# Tuning a nanobody against CDP-paratose 2-epimerase

The surface this nanobody covers on its target, CDP-paratose 2-epimerase from Chloroflexota, is a patch of strands and adjoining loops. It mixes acidic and basic side chains with nonpolar ones and a stretch of accessible backbone.

Target sequence, possibly one domain of the protein: MNSQTLVNSPLEKSFNFFANAGNLDRITPPWLRFKIITKTPIMMSRGTEIQYRLKIHRVPVSWTSEIALWEPPVRFVDRQLAGPFKYWNHLHQLSEDGAGRTLITDQVEYRVPFGKFAHSIFVGNDLLKIFEFRNQEVEKILS

Starting nanobody: DVQLQASGGGSVQAGGSLRLSCVASQNILSFNKMGWYRQVPGSQRERVALIDDRGTSYAGSVEGRFTISRDNAKNSIYLQMNNLKPEDSAVYYCRAFKWSEYWGQGTQVTVSS

All structures and binding outcomes here are computed, not measured. Residues are numbered sequentially along each chain, with no antibody numbering scheme. Each trial makes one substitution in the parent, the best nanobody so far, and CDR1, CDR2 and CDR3 are its three binding loops.

## 1. Lys98Gly

What happens when Lys98, in CDR3, becomes glycine?

The modelled interface deteriorates, and the parent stays. Both residues form a backbone hydrogen bond with target Gly83, but neighboring binder Trp99 loses its contact with target Val61. Glycine may make the loop too flexible to hold that ring in place.

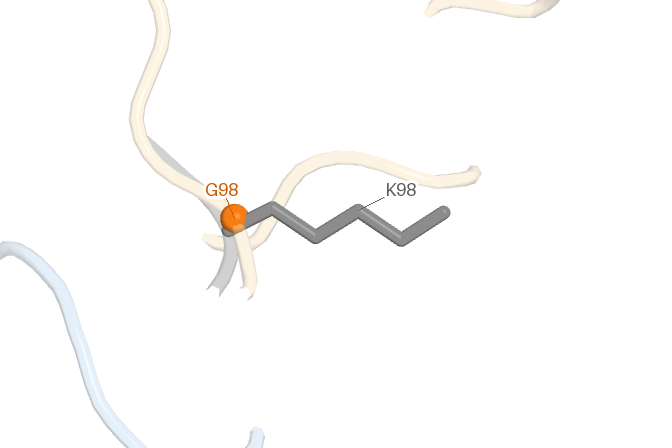
Lys98Gly, with the old side chain gray and the new residue orange; target residues, blue in other close-ups, are too distant to be drawn. Each close-up shows one of several predicted models, with close polar atoms joined by dashes; the text follows the consensus of the predictions, so the two can differ.

## 2. Asp53Ser

How does serine fare in place of Asp53 in CDR2?

It comes out behind in the prediction and is dropped. The aspartate only grazes target Lys86, and serine has no consistent partner. Losing a negative charge near that lysine may cost some attraction.

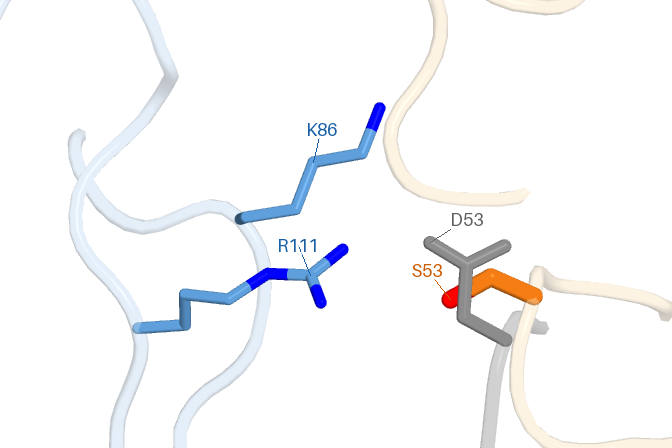
Asp53Ser with target Lys86 and Arg111.

## 3. Ser57Lys

What does a lysine do at Ser57, also in CDR2?

The substitution is predicted to be very harmful and is discarded. Serine hydrogen-bonds to target Arg79, whereas the lysine variant cannot be placed reliably on the target. A long, positive side chain probably sits poorly beside that arginine.

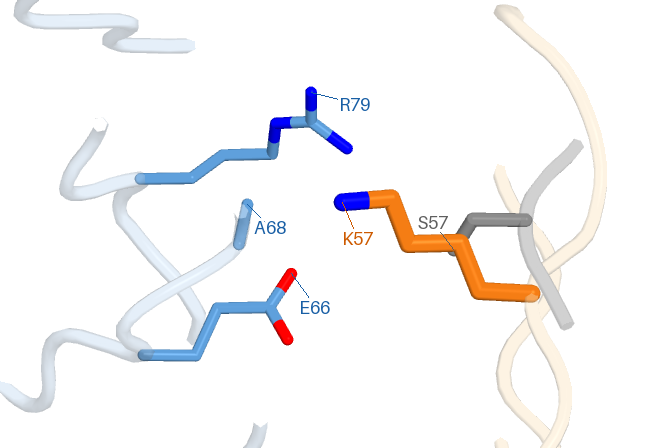
Ser57Lys with target Glu66, Ala68 and Arg79.

## 4. Lys33Val

What follows when valine replaces Lys33 in CDR1?

The modelled interface improves, and Lys33Val joins the parent. Lysine rests against target Leu81 but brings its positive charge close to target Arg79. Valine keeps the nonpolar contact without the charge. Salt bridges also appear from binder Asp52 to target Arg79 and from binder Asp53 to target Arg111, suggesting that relieving one repulsion lets nearby charges pair up.

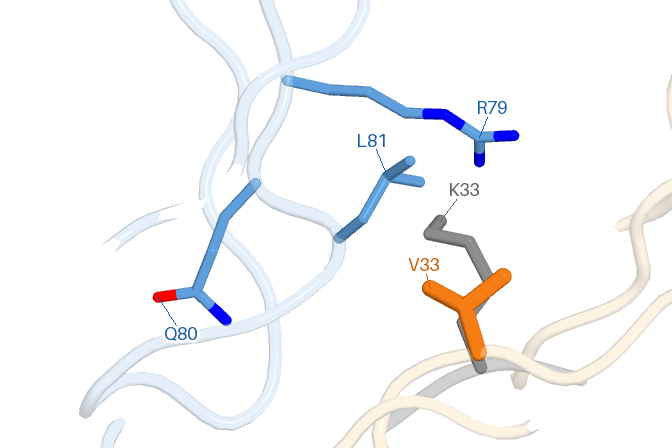
Lys33Val with target Arg79, Gln80 and Leu81.

## 5. Ser100Ile

How does CDR3 respond to isoleucine in place of Ser100?

This variant comes out far behind in the prediction and is set aside. Serine just brushes target Ala82; with isoleucine, no dependable binding arrangement emerges. Branching next to the backbone may disturb the loop, though the contacts do not establish a cause.

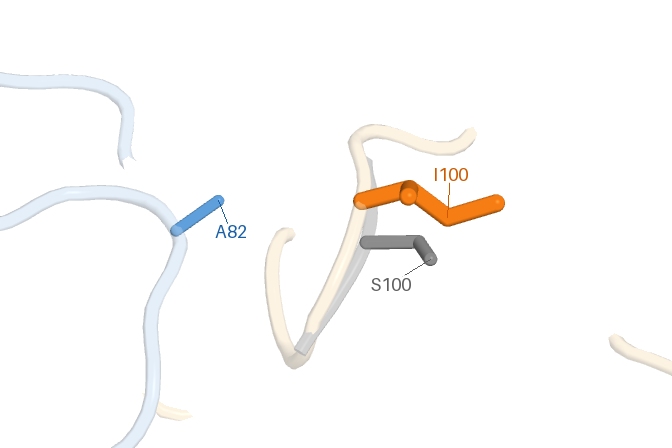
Ser100Ile overlaid on the parent's pose, with target Ala82.

## 6. Lys98Thr

What is the effect of threonine at Lys98 in CDR3?

The modelled interface deteriorates sharply, so lysine remains. The parent's backbone bonds to target Gly83 here, while the variant's position on the target is uncertain. Threonine branches at its first side-chain carbon and may favor a backbone shape unsuited to that pairing.

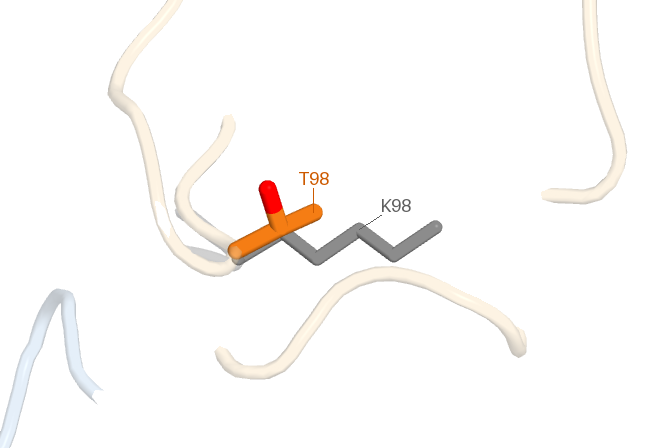
Lys98Thr, with no target residue near enough to be drawn.

## 7. Trp99Ser

What if Trp99, in CDR3, becomes serine?

The change is predicted to be harmful and is not kept. Tryptophan lies against target Val61 and Pro84, whereas serine only skims target Ser62, Ala82 and Gly83. The bridge from binder Asp53 to target Arg111 also disappears. Leaving the nonpolar patch uncovered is a likely cost.

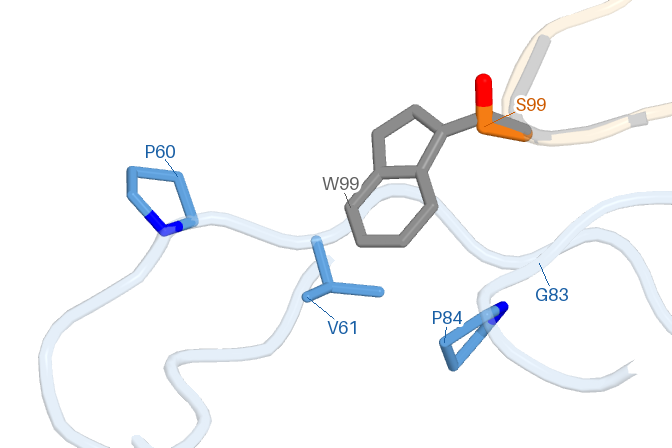
Trp99Ser with target Pro60, Val61, Gly83 and Pro84.

## 8. Asn32Thr

How does threonine compare with Asn32 in CDR1?

It falls far behind in the prediction, and asparagine stays. Asparagine hydrogen-bonds to the backbone of target Phe85 and leans on target Lys86. The variant finds no convincing placement, perhaps because the shorter threonine cannot reproduce the amide's bond.

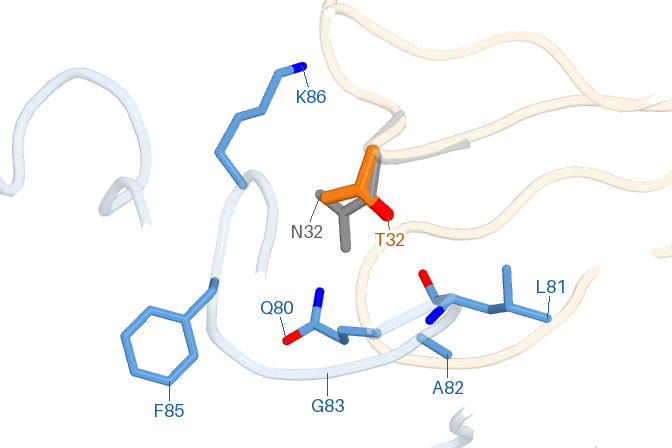
Asn32Thr overlaid on the parent's pose, with target residues including Leu81, Phe85 and Lys86.

## 9. Ser30Ile

What comes of exchanging Ser30, in CDR1, for isoleucine?

A large deterioration of the modelled interface rules it out. Serine makes only glancing contact with target Lys86, which does not explain why the variant lacks a reliable fit. Isoleucine might disturb the flanking binder residues Leu29 and Phe31, whose backbones both bond to that lysine.

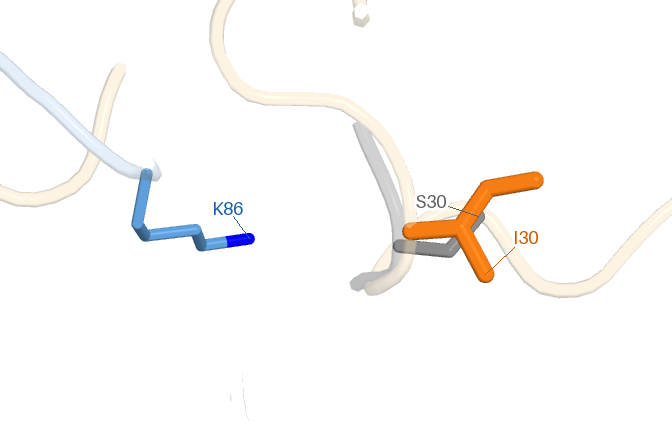
Ser30Ile overlaid on the parent's pose, with target Lys86.

## 10. Asp52Asn

What happens when Asp52, in CDR2, becomes its amide, asparagine?

This is predicted to be very harmful, and the parent is unchanged. Aspartate forms a salt bridge with target Arg79; with asparagine, the complex is poorly defined. Because the two side chains are nearly the same size, the negative charge is probably what matters.

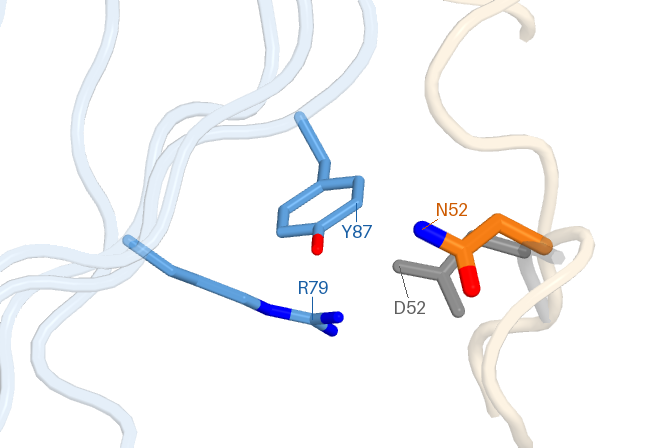
Asp52Asn overlaid on the parent's pose, with target Arg79 and Tyr87.

## 11. Trp99Phe

How does phenylalanine serve in place of Trp99 in CDR3?

The variant lands far behind in the prediction and is rejected. Tryptophan covers target Val61 and Pro84, but phenylalanine yields no trustworthy arrangement. Lost bulk alone cannot explain this, since the much smaller serine does less damage.

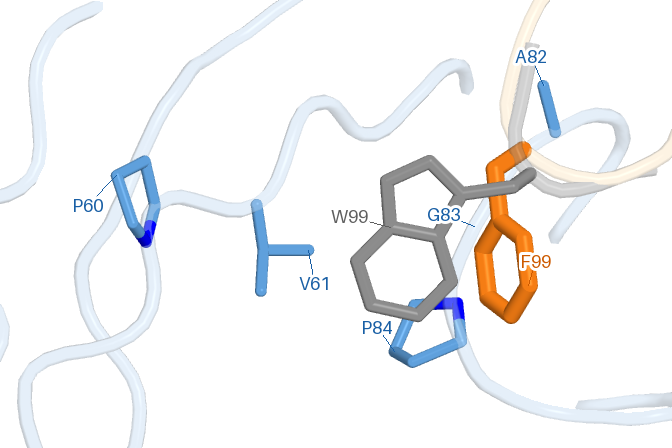
Trp99Phe overlaid on the parent's pose, with target residues including Val61 and Pro84.

## 12. Glu101Ser

What does serine do at Glu101, further along CDR3?

It is predicted to be helpful, and the parent becomes Lys33Val/Glu101Ser. Glutamate hydrogen-bonds to target Gln51, while serine makes no lasting contact, so the contacts do not explain the gain. A hydrogen bond in a model is not always worth preserving.

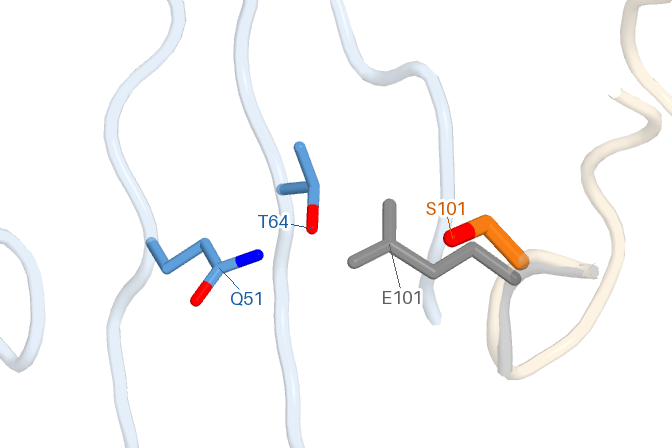
Glu101Ser with target Gln51 and Thr64.

## 13. Arg95Asn

What if Arg95, at the start of CDR3, becomes asparagine?

The modelled interface deteriorates greatly, so arginine is retained. It forms a salt bridge with target Glu49, and the variant has no well-defined position on the target. Asparagine presumably lacks both the reach and the charge for that partner.

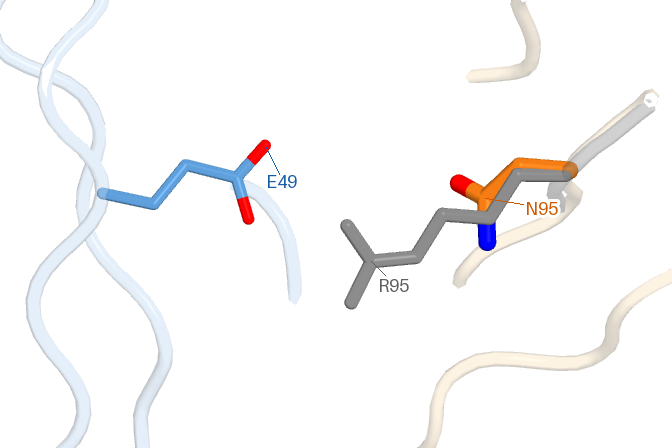
Arg95Asn overlaid on the parent's pose, with target Glu49.

## 14. Lys98Trp

How does tryptophan fare at Lys98 in CDR3?

It is predicted to be harmless but brings no clear gain, so the parent keeps lysine. The backbone bond to target Gly83 persists, and binder Asn32 gains a hydrogen bond to the backbone of target Leu81. Together with the glycine and threonine results, this suggests that backbone shape matters more here than charge.

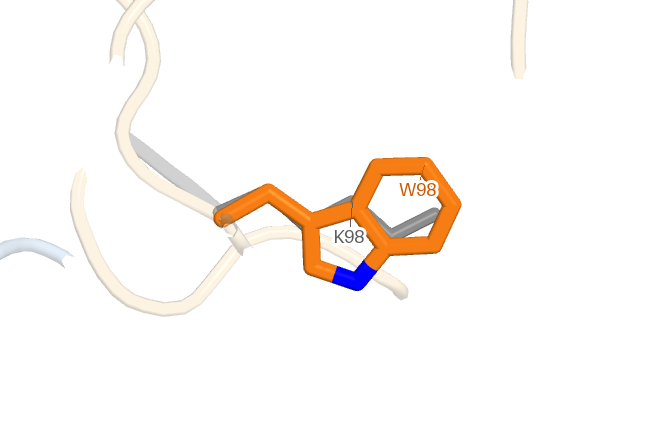
Lys98Trp, with no target residue within drawing distance.

## 15. Ser100Trp

What follows when tryptophan replaces Ser100 in CDR3?

The variant comes out about level in the prediction and is not carried forward. A light touch on target Ala82 gives way to packing against target Ser62, without evident benefit. Since this large ring is tolerated, isoleucine's problem here is more likely shape than size.

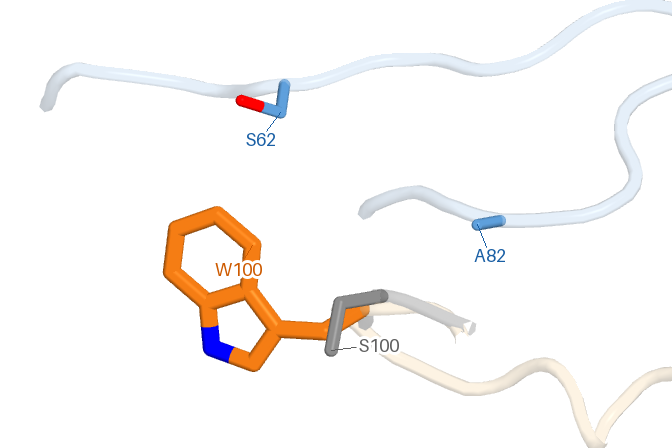
Ser100Trp with target Ser62 and Ala82.

## 16. Leu50His

What is the effect of histidine at Leu50 in CDR2?

The modelled interface improves, and the substitution is kept. Leucine scarcely reaches target Glu66, Arg79 and Leu81. Histidine hydrogen-bonds to the first two and rests against the third, while binder Glu63 gains a salt bridge with target Arg46. A ring that can both donate and accept hydrogen bonds seems well suited to this mixed patch.

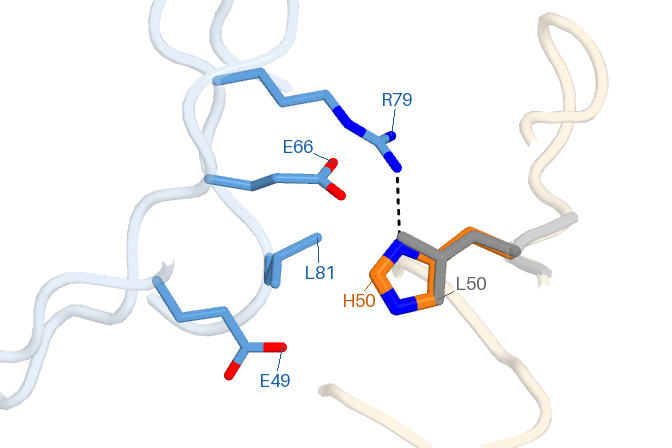
Leu50His with target Glu49, Glu66, Arg79 and Leu81.

## The resulting design and the target's preferences

The best design is Lys33Val/Leu50His/Glu101Ser. It comes out far ahead of the starting nanobody in the prediction, although confidence in its modelled interface is only moderate.

Final nanobody: DVQLQASGGGSVQAGGSLRLSCVASQNILSFNVMGWYRQVPGSQRERVAHIDDRGTSYAGSVEGRFTISRDNAKNSIYLQMNNLKPEDSAVYYCRAFKWSSYWGQGTQVTVSS

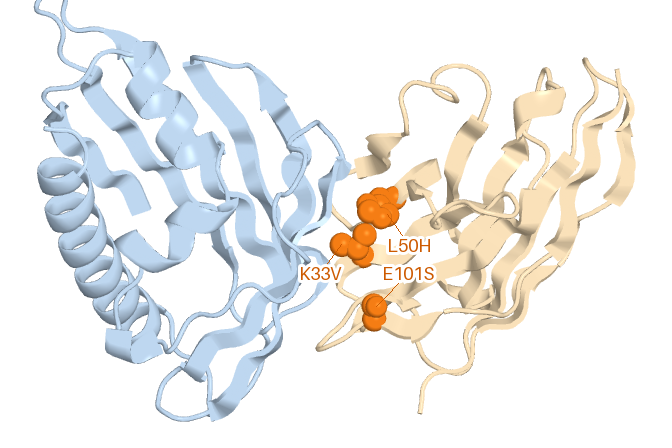
The whole final complex, with the target pale blue, the binder pale orange and the side chains that differ from the start as orange spheres.

The predictions favor a binder that complements the target's charges. Around target Arg79 and Glu66, they prefer an acid at binder position 52, a hydrogen-bonding histidine at 50 and a small polar serine at 57, with nonpolar valine at 33 against target Leu81. Target Glu49 is served by binder Arg95 and by the untested framework residue Tyr37.

Along the target stretch from Gly83 to Lys86, the models favor preserving backbone hydrogen bonds and close packing. On the binder, that means asparagine at 32, serine at 30, tryptophan at 99 over target Pro84, and lysine or tryptophan at 98. Position 101 does better with serine than glutamate, even without a steady contact.

The predictions argue against lysine near target Arg79, removing the binder's charges at 52, 53 or 95, shrinking Trp99, and glycine at 98. They also disfavor the branched side chains tried at binder positions 30, 32, 98 and 100, where loop shape may matter as much as direct contact.